# Mutating a nanobody against Burkholderiales TonB

A positively charged arginine sits on one strand of the TonB site examined here, near a tyrosine and several nonpolar side chains. The target is the energy transducer TonB from Burkholderiales, possibly a single domain of it, and the binder is a 125-residue nanobody. All structures are models, so every effect on binding is a prediction rather than a measurement.

Target sequence: MTEGQVQYVRQPTPAFPSISRRLGESGKVVVGIYFSADGFAKRVVLQQSSGFDRLDKAALDAAITAQVTPIRRPGANAETMYLLAAPFNFVLN

Starting nanobody: QVQLVESGGGVVQPGRSLRLSCAASGSTSRIVEMGWYRQAPGKQRELVASIMISSGVANYADSVKGRFTISRDNSKNTMYLQMNSLKPEDTAVYYCYADVPIGVLGPLIIVDRYWGQGTQVTVSS

Predicted structure:
């Protein structure tokens, strides 16, 4: 089966909030991105919080902009969604 | 195969509360997410709240944040929506849903969604 390869057309890249950097906030956010078959993100959900609302929001705002290559799957219907668990690491230097 | 039964809807005055329940049965161990959508007459179905089963993390529409709370009783496979400070614009049919993985495609999890039959909430002065 050659259908298993999915690539970002638009990879989400969150901006590190300046207030968070100043306050020393860091951590990992996991966002669930629901794609339709056309490859566009239709809904994003927080799956794992960093513990900081600003970081979580930054990840969610970036995640909704995600786009992947179109998904061709025989028998798919309008109810079928494609879920990616996308990690976003906010690392301080 | 997941069956969902909503309950708790009704007619209430603005400012009052209701608690909706969604009881899941069948092959419930594989559910990864549950939540609520609502649909007012002439409008599209919109997400109200969701809860991730493994982590317990909840997500809310902006229009209900601070007023509604989603929760789950893991021992009973029942999800709840506590709706406080109800407004006329909350009037809708409320549908619970559950997402169940059915396969993978590279890094993606293919999910199917199961819906309840809906319960009417009417907020009128």
């Amino acid at each position: 089966m050659t259908e298993g390869q999915v690539q970002y057309v638009r990879q989400p890249t969150p901006a590190f909030p300046s207030i968070s950097r100043r306050l020393g906030e860091s951590g990992k956010v996991v966002v669930g991105i629901y794609f339709s078959a056309d490859g566009f993100a239709k809904r994003v959900v927080l799956q794992q919080s960093s513990g900081f609302d600003r970081l979580d929001k930054a990840a969610l705002d970036a995640a909704i902009t995600a786009q992947v290559t179109p998904i061709r799957r025989p028998g798919a219907n309008a109810e079928t969604m494609y879920l990616l668990a996308a990690p976003f690491n906010f690392v301080l230097n | 195969q997941v069956q969902l039964v909503e309950s708790g809807g009704g007619v209430v005055q603005p400012g009052r509360s209701l608690r909706l329940s969604c009881a899941a049965s069948g092959s419930t161990s594989r559910i990864v997410e549950m939540g609520w959508y609502r649909q007012a007459p002439g409008k599209q179905r919109e997400l109200v709240a969701s809860i991730m089963i493994s982590s317990g993390v909840a997500n809310y529409a902006d229009s209900v944040k601070g007023r509604f709370t989603i929760s789950r009783d893991n021992s009973k496979n029942t999800m709840y929506l506590q709706m406080n400070s109800l407004k006329p614009e909350d009037t809708a049919v409320y549908y619970c849903y559950a997402d169940v993985p059915i396969g993978v495609l590279g890094p993606l999890i293919i999910v199917d969604r199961y819906w309840g039959q809906g319960t009417q909430v009417t907020v009128s002065s």

Residues are numbered sequentially along each chain, not by an antibody scheme. Initially, the binder's Glu33 and Asp99 form salt bridges with that arginine, Arg43. The CDR2 loop lies against target residues Val45 to Gln47, while CDR3 pairs with the strand running from Met81 to Leu84.

## 1. Ser50→Val, Leu108→Met and Val111→Asn

This mutant is predicted to bind better than the starting nanobody and becomes the best design so far. In CDR2, nonpolar Val50 packs against the target's Val45, which serine only grazed. In CDR3, flexible Met108 keeps leucine's contacts with target Val6, Ile71, Tyr82 and Leu84 and extends to Phe35, Val68 and Leu83. Asn111, however, lacks the backbone hydrogen bond to target Met81, and the binder's Asp99 loses its salt bridge. The added packing may outweigh these losses.

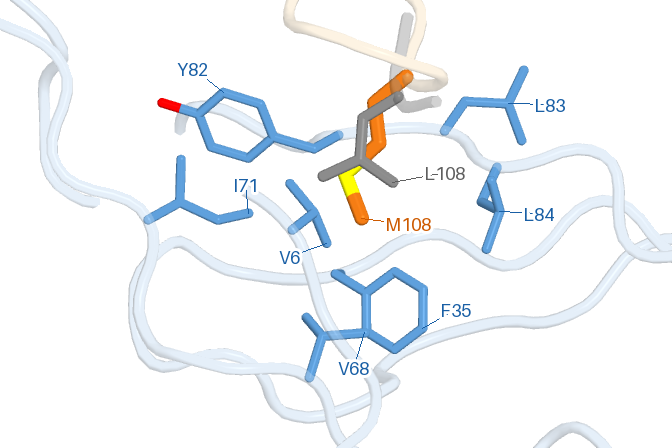
Leu108→Met among target Val6, Phe35, Ile71, Tyr82 and Leu84, with the old side chain gray, the new one orange and the target's residues blue. Dashes in these pictures mark polar contacts in a single prediction; the text goes by what most predictions agree on, which may be fewer bonds.

## 2. Met108→Leu and Asn111→Val

Predicted affinity is higher with these two reversions, and both are carried forward. Leu108 reaches less of the target than methionine, but Val111 regains its backbone bond to target Met81 and packs on Leu83. The Asp99 salt bridge also returns. Valine favors extended backbones, which may help the strands pair. Ser50→Val is now the only difference from the start, so it accounts for the net gain.

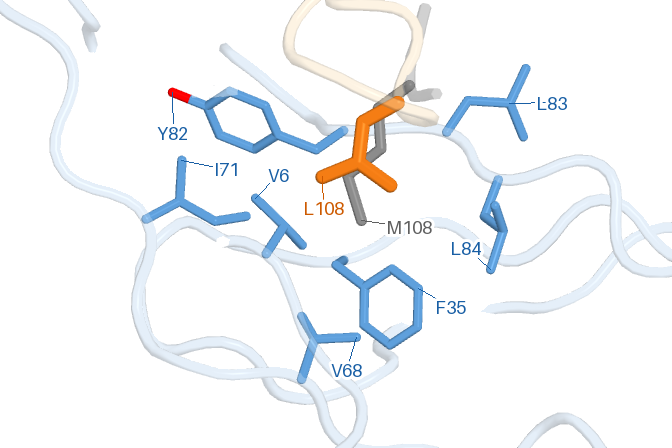
Met108→Leu beside target Val6, Ile71, Tyr82 and Leu84.

## 3. Ser54→Ala

Predicted affinity is essentially unchanged, and the mutation is not kept. Neither side chain at this CDR2 position makes lasting contact with TonB. Neighboring Ser55 recovers a hydrogen bond to the backbone of target Gln47, which had disappeared in mutant 2, without evident benefit.

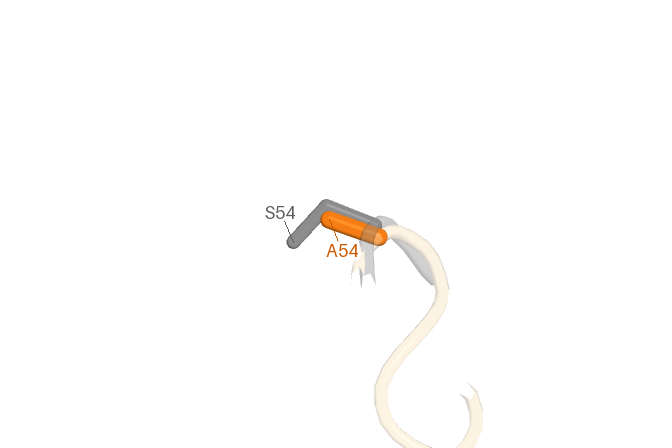
Ser54→Ala, with no target residue close enough to be drawn.

## 4. Tyr97→Arg

The calculation strongly disfavors this mutant. Tyr97, at the base of CDR3, only brushes the target's Arg43, whereas arginine puts a second positive charge close to it. Repulsion is a plausible cause, and the binder's Val111 also stops packing on target Leu83.

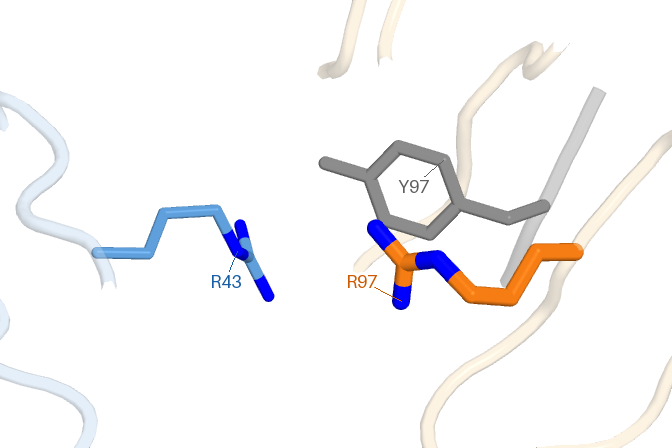
Tyr97→Arg next to target Arg43.

## 5. Asp99→Gly, Ile110→Asn and Arg113→Lys

Together, these CDR3 mutations are expected to reduce affinity sharply and are discarded. Glycine gives up Asp99's hydrogen bond to target Tyr34 and its salt bridge with Arg43. Polar Asn110 still meets target Tyr82 but loses isoleucine's packing on Arg73. Lys113 no longer sits close to Arg43, yet any relief of repulsion is apparently insufficient. The cost cannot be assigned to one mutation.

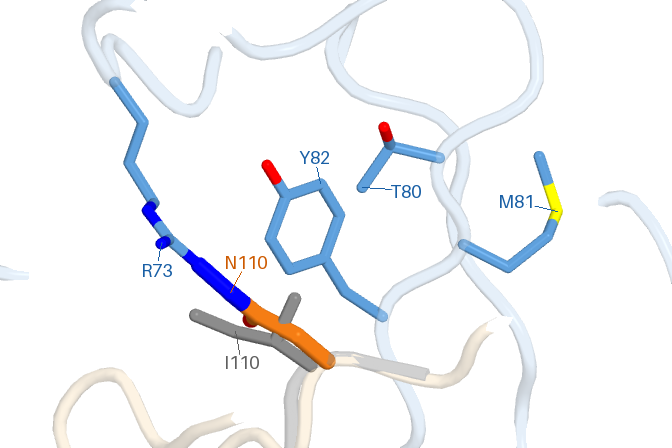
Ile110→Asn near target Arg73 and Tyr82.

## 6. Ser55→Asp

The mutant is predicted to bind far worse than the best design so far. Both serine and aspartate make only marginal contact with target Gln47 in these models, so the contacts do not explain the drop. A charge that is costly to shield from water, or a change in the CDR2 turn, could contribute.

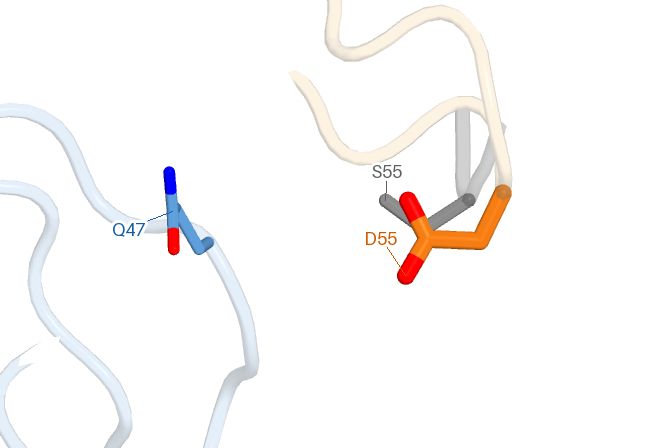
Ser55→Asp beside target Gln47.

## 7. Ser55→Ala and Asp112→Asn

Predicted affinity is lower, and neither mutation is retained. Ala55 skims target Gln47 as serine did, but has no hydroxyl for the hydrogen bond seen in some earlier models. In CDR3, Asn112 forms a hydrogen bond to target Thr80, which aspartate scarcely reached. An added bond therefore does not guarantee a better design.

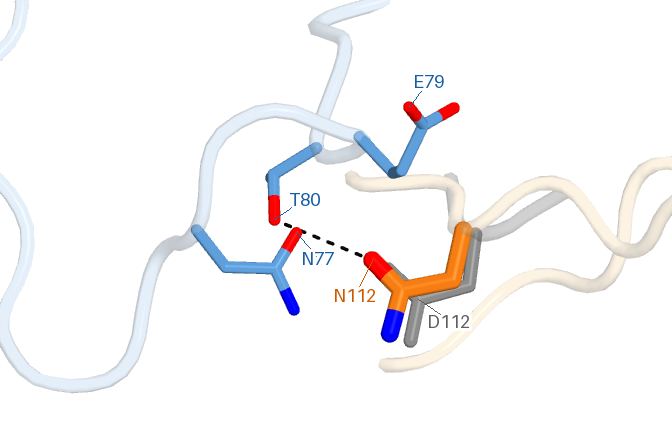
Asp112→Asn near target Asn77, Glu79 and Thr80.

## 8. Ser55→Phe

This mutation is also disfavored by the calculation. The aromatic ring finds no stable partner on TonB, and the light contact with target Gln47 is gone. Since charged, small and bulky replacements all appear in poorer mutants, serine's compact hydroxyl may suit this turn, although alanine was not tested alone.

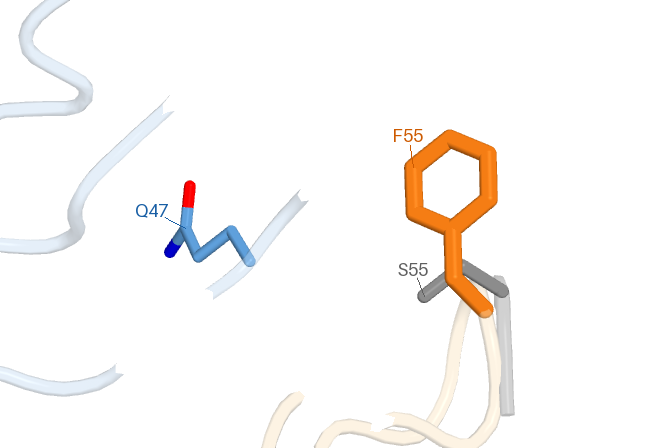
Ser55→Phe with target Gln47.

## 9. Asn59→Asp and Leu105→Ile

The pair is predicted to bind worse and is dropped. Asn59 in CDR2 packs on target Val45 and Leu46 and hydrogen-bonds to the Leu46 backbone, whereas Asp59 keeps none of this. Unlike an amide, a carboxylate cannot donate a hydrogen bond, which may explain the loss. In CDR3, Ile105 trades leucine's contacts with target Glu3 and Val6 for Ile71, and may share responsibility.

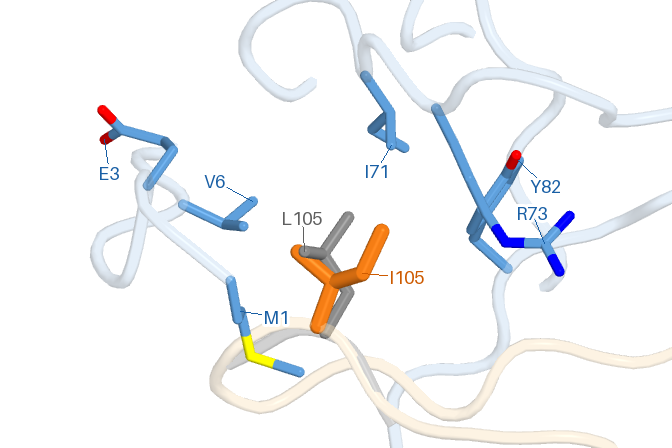
Leu105→Ile among target Glu3, Val6 and Ile71.

## 10. Tyr97→Ala and Leu108→Asn

These mutations are expected to reduce affinity, so the best design so far stands. The nanobody adopts a different pose, in which Ala97 has no steady target contact. Asn108 leaves the hydrophobic patch of target Val6, Ile71, Tyr82 and Leu84, and only skirts Leu84, Ala85 and Pro87. A polar amide probably anchors poorly in that patch, though removing the tyrosine could also matter.

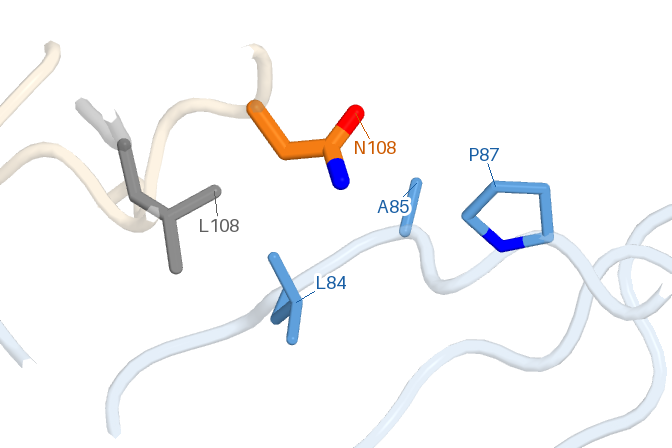
Leu108→Asn near target Leu84, Ala85 and Pro87, with the old binder laid onto the new pose.

## 11. Pro101→Asn

The calculation favors this mutant, which becomes the best design so far. Neither residue at this CDR3 position holds a contact with TonB. Elsewhere, the binder's Ser55 regains its bond to target Gln47 and Val50 stops packing on target Val45. These shifts do not clearly explain the gain, but releasing proline's backbone constraint may let the loop settle more comfortably.

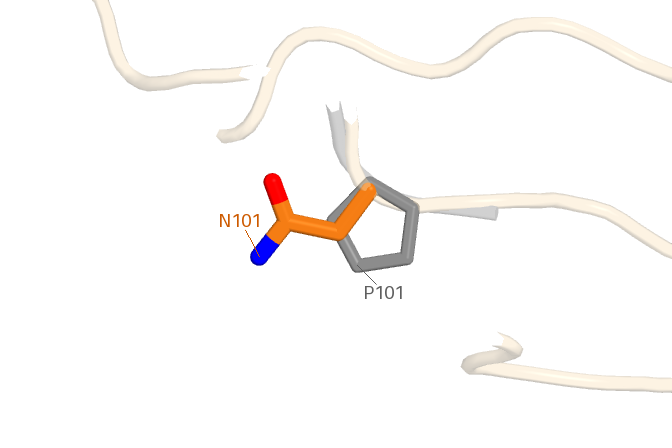
Pro101→Asn, with no target residue near enough to show.

## 12. Val32→Ala, Asn59→Leu and Arg113→Leu

Predicted affinity is much lower, and the mutant is set aside. The model cannot place it on TonB with confidence, so its contacts cannot be interpreted. Before mutation, Val32 in CDR1 lightly touched target Tyr34, Asn59 bonded to the backbone of target Leu46, and Arg113 lay near target Arg43. Leucine's side chain cannot reproduce the Asn59 bond, which is one possible cause.

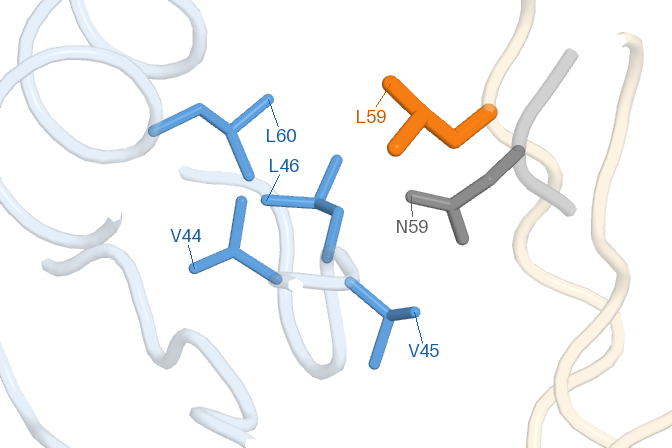
Asn59→Leu with target Val44, Val45, Leu46 and Leu60.

## 13. Met52→Phe, Leu108→Ile and Arg113→Glu

This combination is predicted to bind far worse and is not adopted. Glu113 turns a like-charge pairing with target Arg43 into a salt bridge, and the binder's Tyr97 gains a hydrogen bond to the same arginine. However, Phe52 in CDR2 keeps target Gln47 but loses Val45, Ile108 loses Ile71, and Val111 shifts its packing from Leu83 to Met81. Poorer nonpolar fit may outweigh the better charge pairing.

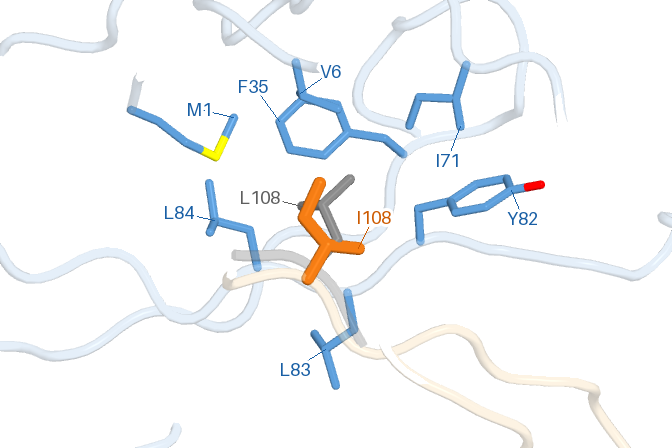
Leu108→Ile among target Val6, Ile71, Tyr82 and Leu84.

## 14. Leu108→Phe, Ile110→Val and Asp112→Gly

The calculation disfavors these CDR3 mutations, and none is kept. Phe108 reaches target Phe35 and Val68 but gives up Val6, while the smaller Val110 still packs on Arg73 and Tyr82. Gly112 removes a hydrogen bond to target Thr80 that Asp112 makes in the best design so far. The lost bond, altered packing or glycine's flexibility could each play a part.

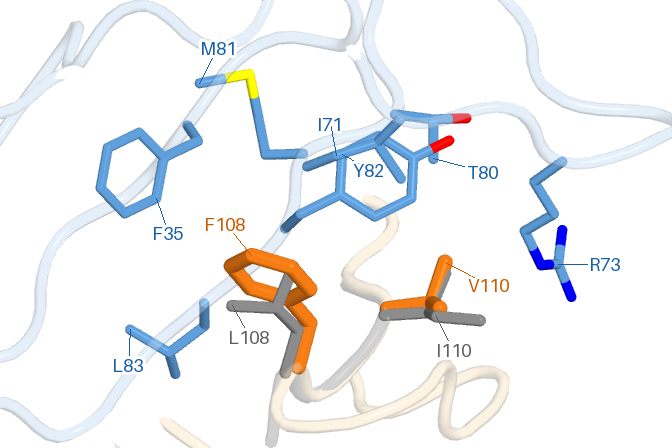
Leu108→Phe and Ile110→Val near target Phe35, Ile71, Arg73 and Tyr82.

## 15. Glu33→Arg, Asp99→Val and Leu105→Val

A large reduction in affinity is expected, and the mutant is discarded. The binder's Glu33 in CDR1 and Asp99 in CDR3 both lose their hydrogen bonds to target Tyr34 and their salt bridges with Arg43. Arg33 packs on Tyr34 and Val45 but brings positive charge close to Arg43. Val105 gains packing on target Ile71 and Tyr82, while the binder's Asn59 and Pro107 lose packing. Reversing the charge facing Arg43 is a likely contributor.

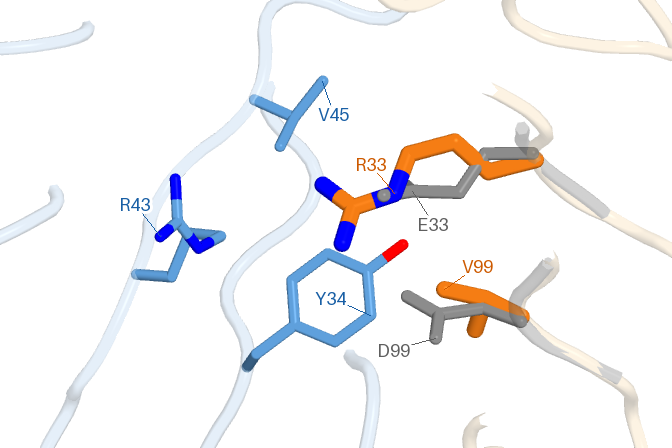
Glu33→Arg and Asp99→Val facing target Tyr34, Arg43 and Val45.

## 16. Val57→His

Predicted affinity is far lower, so valine stays. Val57 in CDR2 packs against target Leu46 and Gln47, whereas histidine retains only Gln47. The larger, more polar ring is probably a poor substitute for a compact hydrocarbon beside leucine.

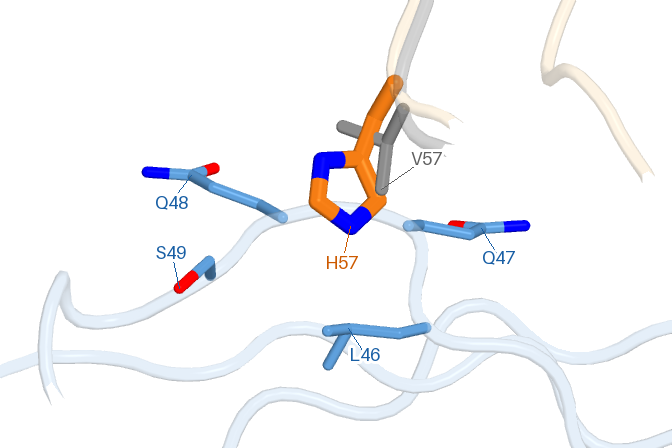
Val57→His beside target Leu46 and Gln47.

## 17. Glu33→Ala and Ile109→Leu

These mutations are expected to enhance affinity, and both are kept. Leu109 preserves the backbone hydrogen bond with target Leu83 and adds packing against that residue. Ala33 retains only a light touch on target Tyr34, and neither it nor Asp99 forms a salt bridge with Arg43. The bridges thus appear dispensable here. The gain may come from the new packing, from removing a crowded charge, or both.

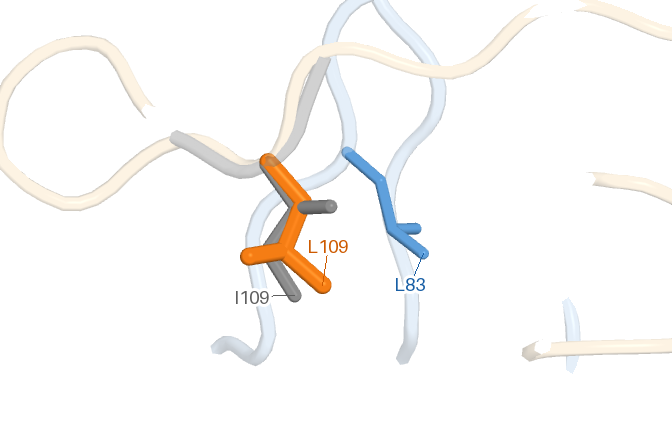
Ile109→Leu against target Leu83.

## The final design and what TonB favors

Mutant 17 is the best design overall, carrying Glu33→Ala, Ser50→Val, Pro101→Asn and Ile109→Leu. Its interface is modeled with confidence, and it is predicted to bind far better than the start.

Final nanobody: QVQLVESGGGVVQPGRSLRLSCAASGSTSRIVAMGWYRQAPGKQRELVAVIMISSGVANYADSVKGRFTISRDNSKNTMYLQMNSLKPEDTAVYYCYADVNIGVLGPLLIVDRYWGQGTQVTVSS

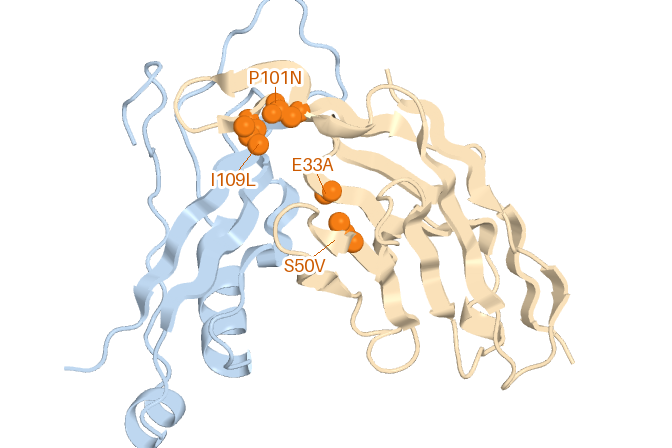
The final complex, with the target pale blue, the binder pale orange and side chains that differ from the start as orange spheres.

The predictions favor a CDR3 that pairs with the target strand, with Leu109 and Val111 bonding to the backbones of Leu83 and Met81. Around this pairing, aliphatic side chains fit well: Leu108 against target Val6, Tyr82 and Leu84, supported by Leu105 and Pro107, and Ile110 against Arg73 and Tyr82. The binder's Asp99 and Asp112 add hydrogen bonds to target Tyr34 and Thr80, and asparagine is preferred to proline at position 101.

In CDR2, the models favor nonpolar Met52 and Val57 along target Val45 to Gln47, with Ser55 and Asn59 bonding to that backbone. Valine is preferred to serine at position 50, although its packing on Val45 does not persist.

The calculations argue against aspartate or phenylalanine at binder position 55, histidine at 57, and new positive charge near target Arg43, although the existing Arg113 is tolerated. Mutants with asparagine at 108 or 110 also fare poorly, though other mutations accompany them. Overall, close packing and backbone hydrogen bonds appear to matter more to this site than salt bridges with its arginine.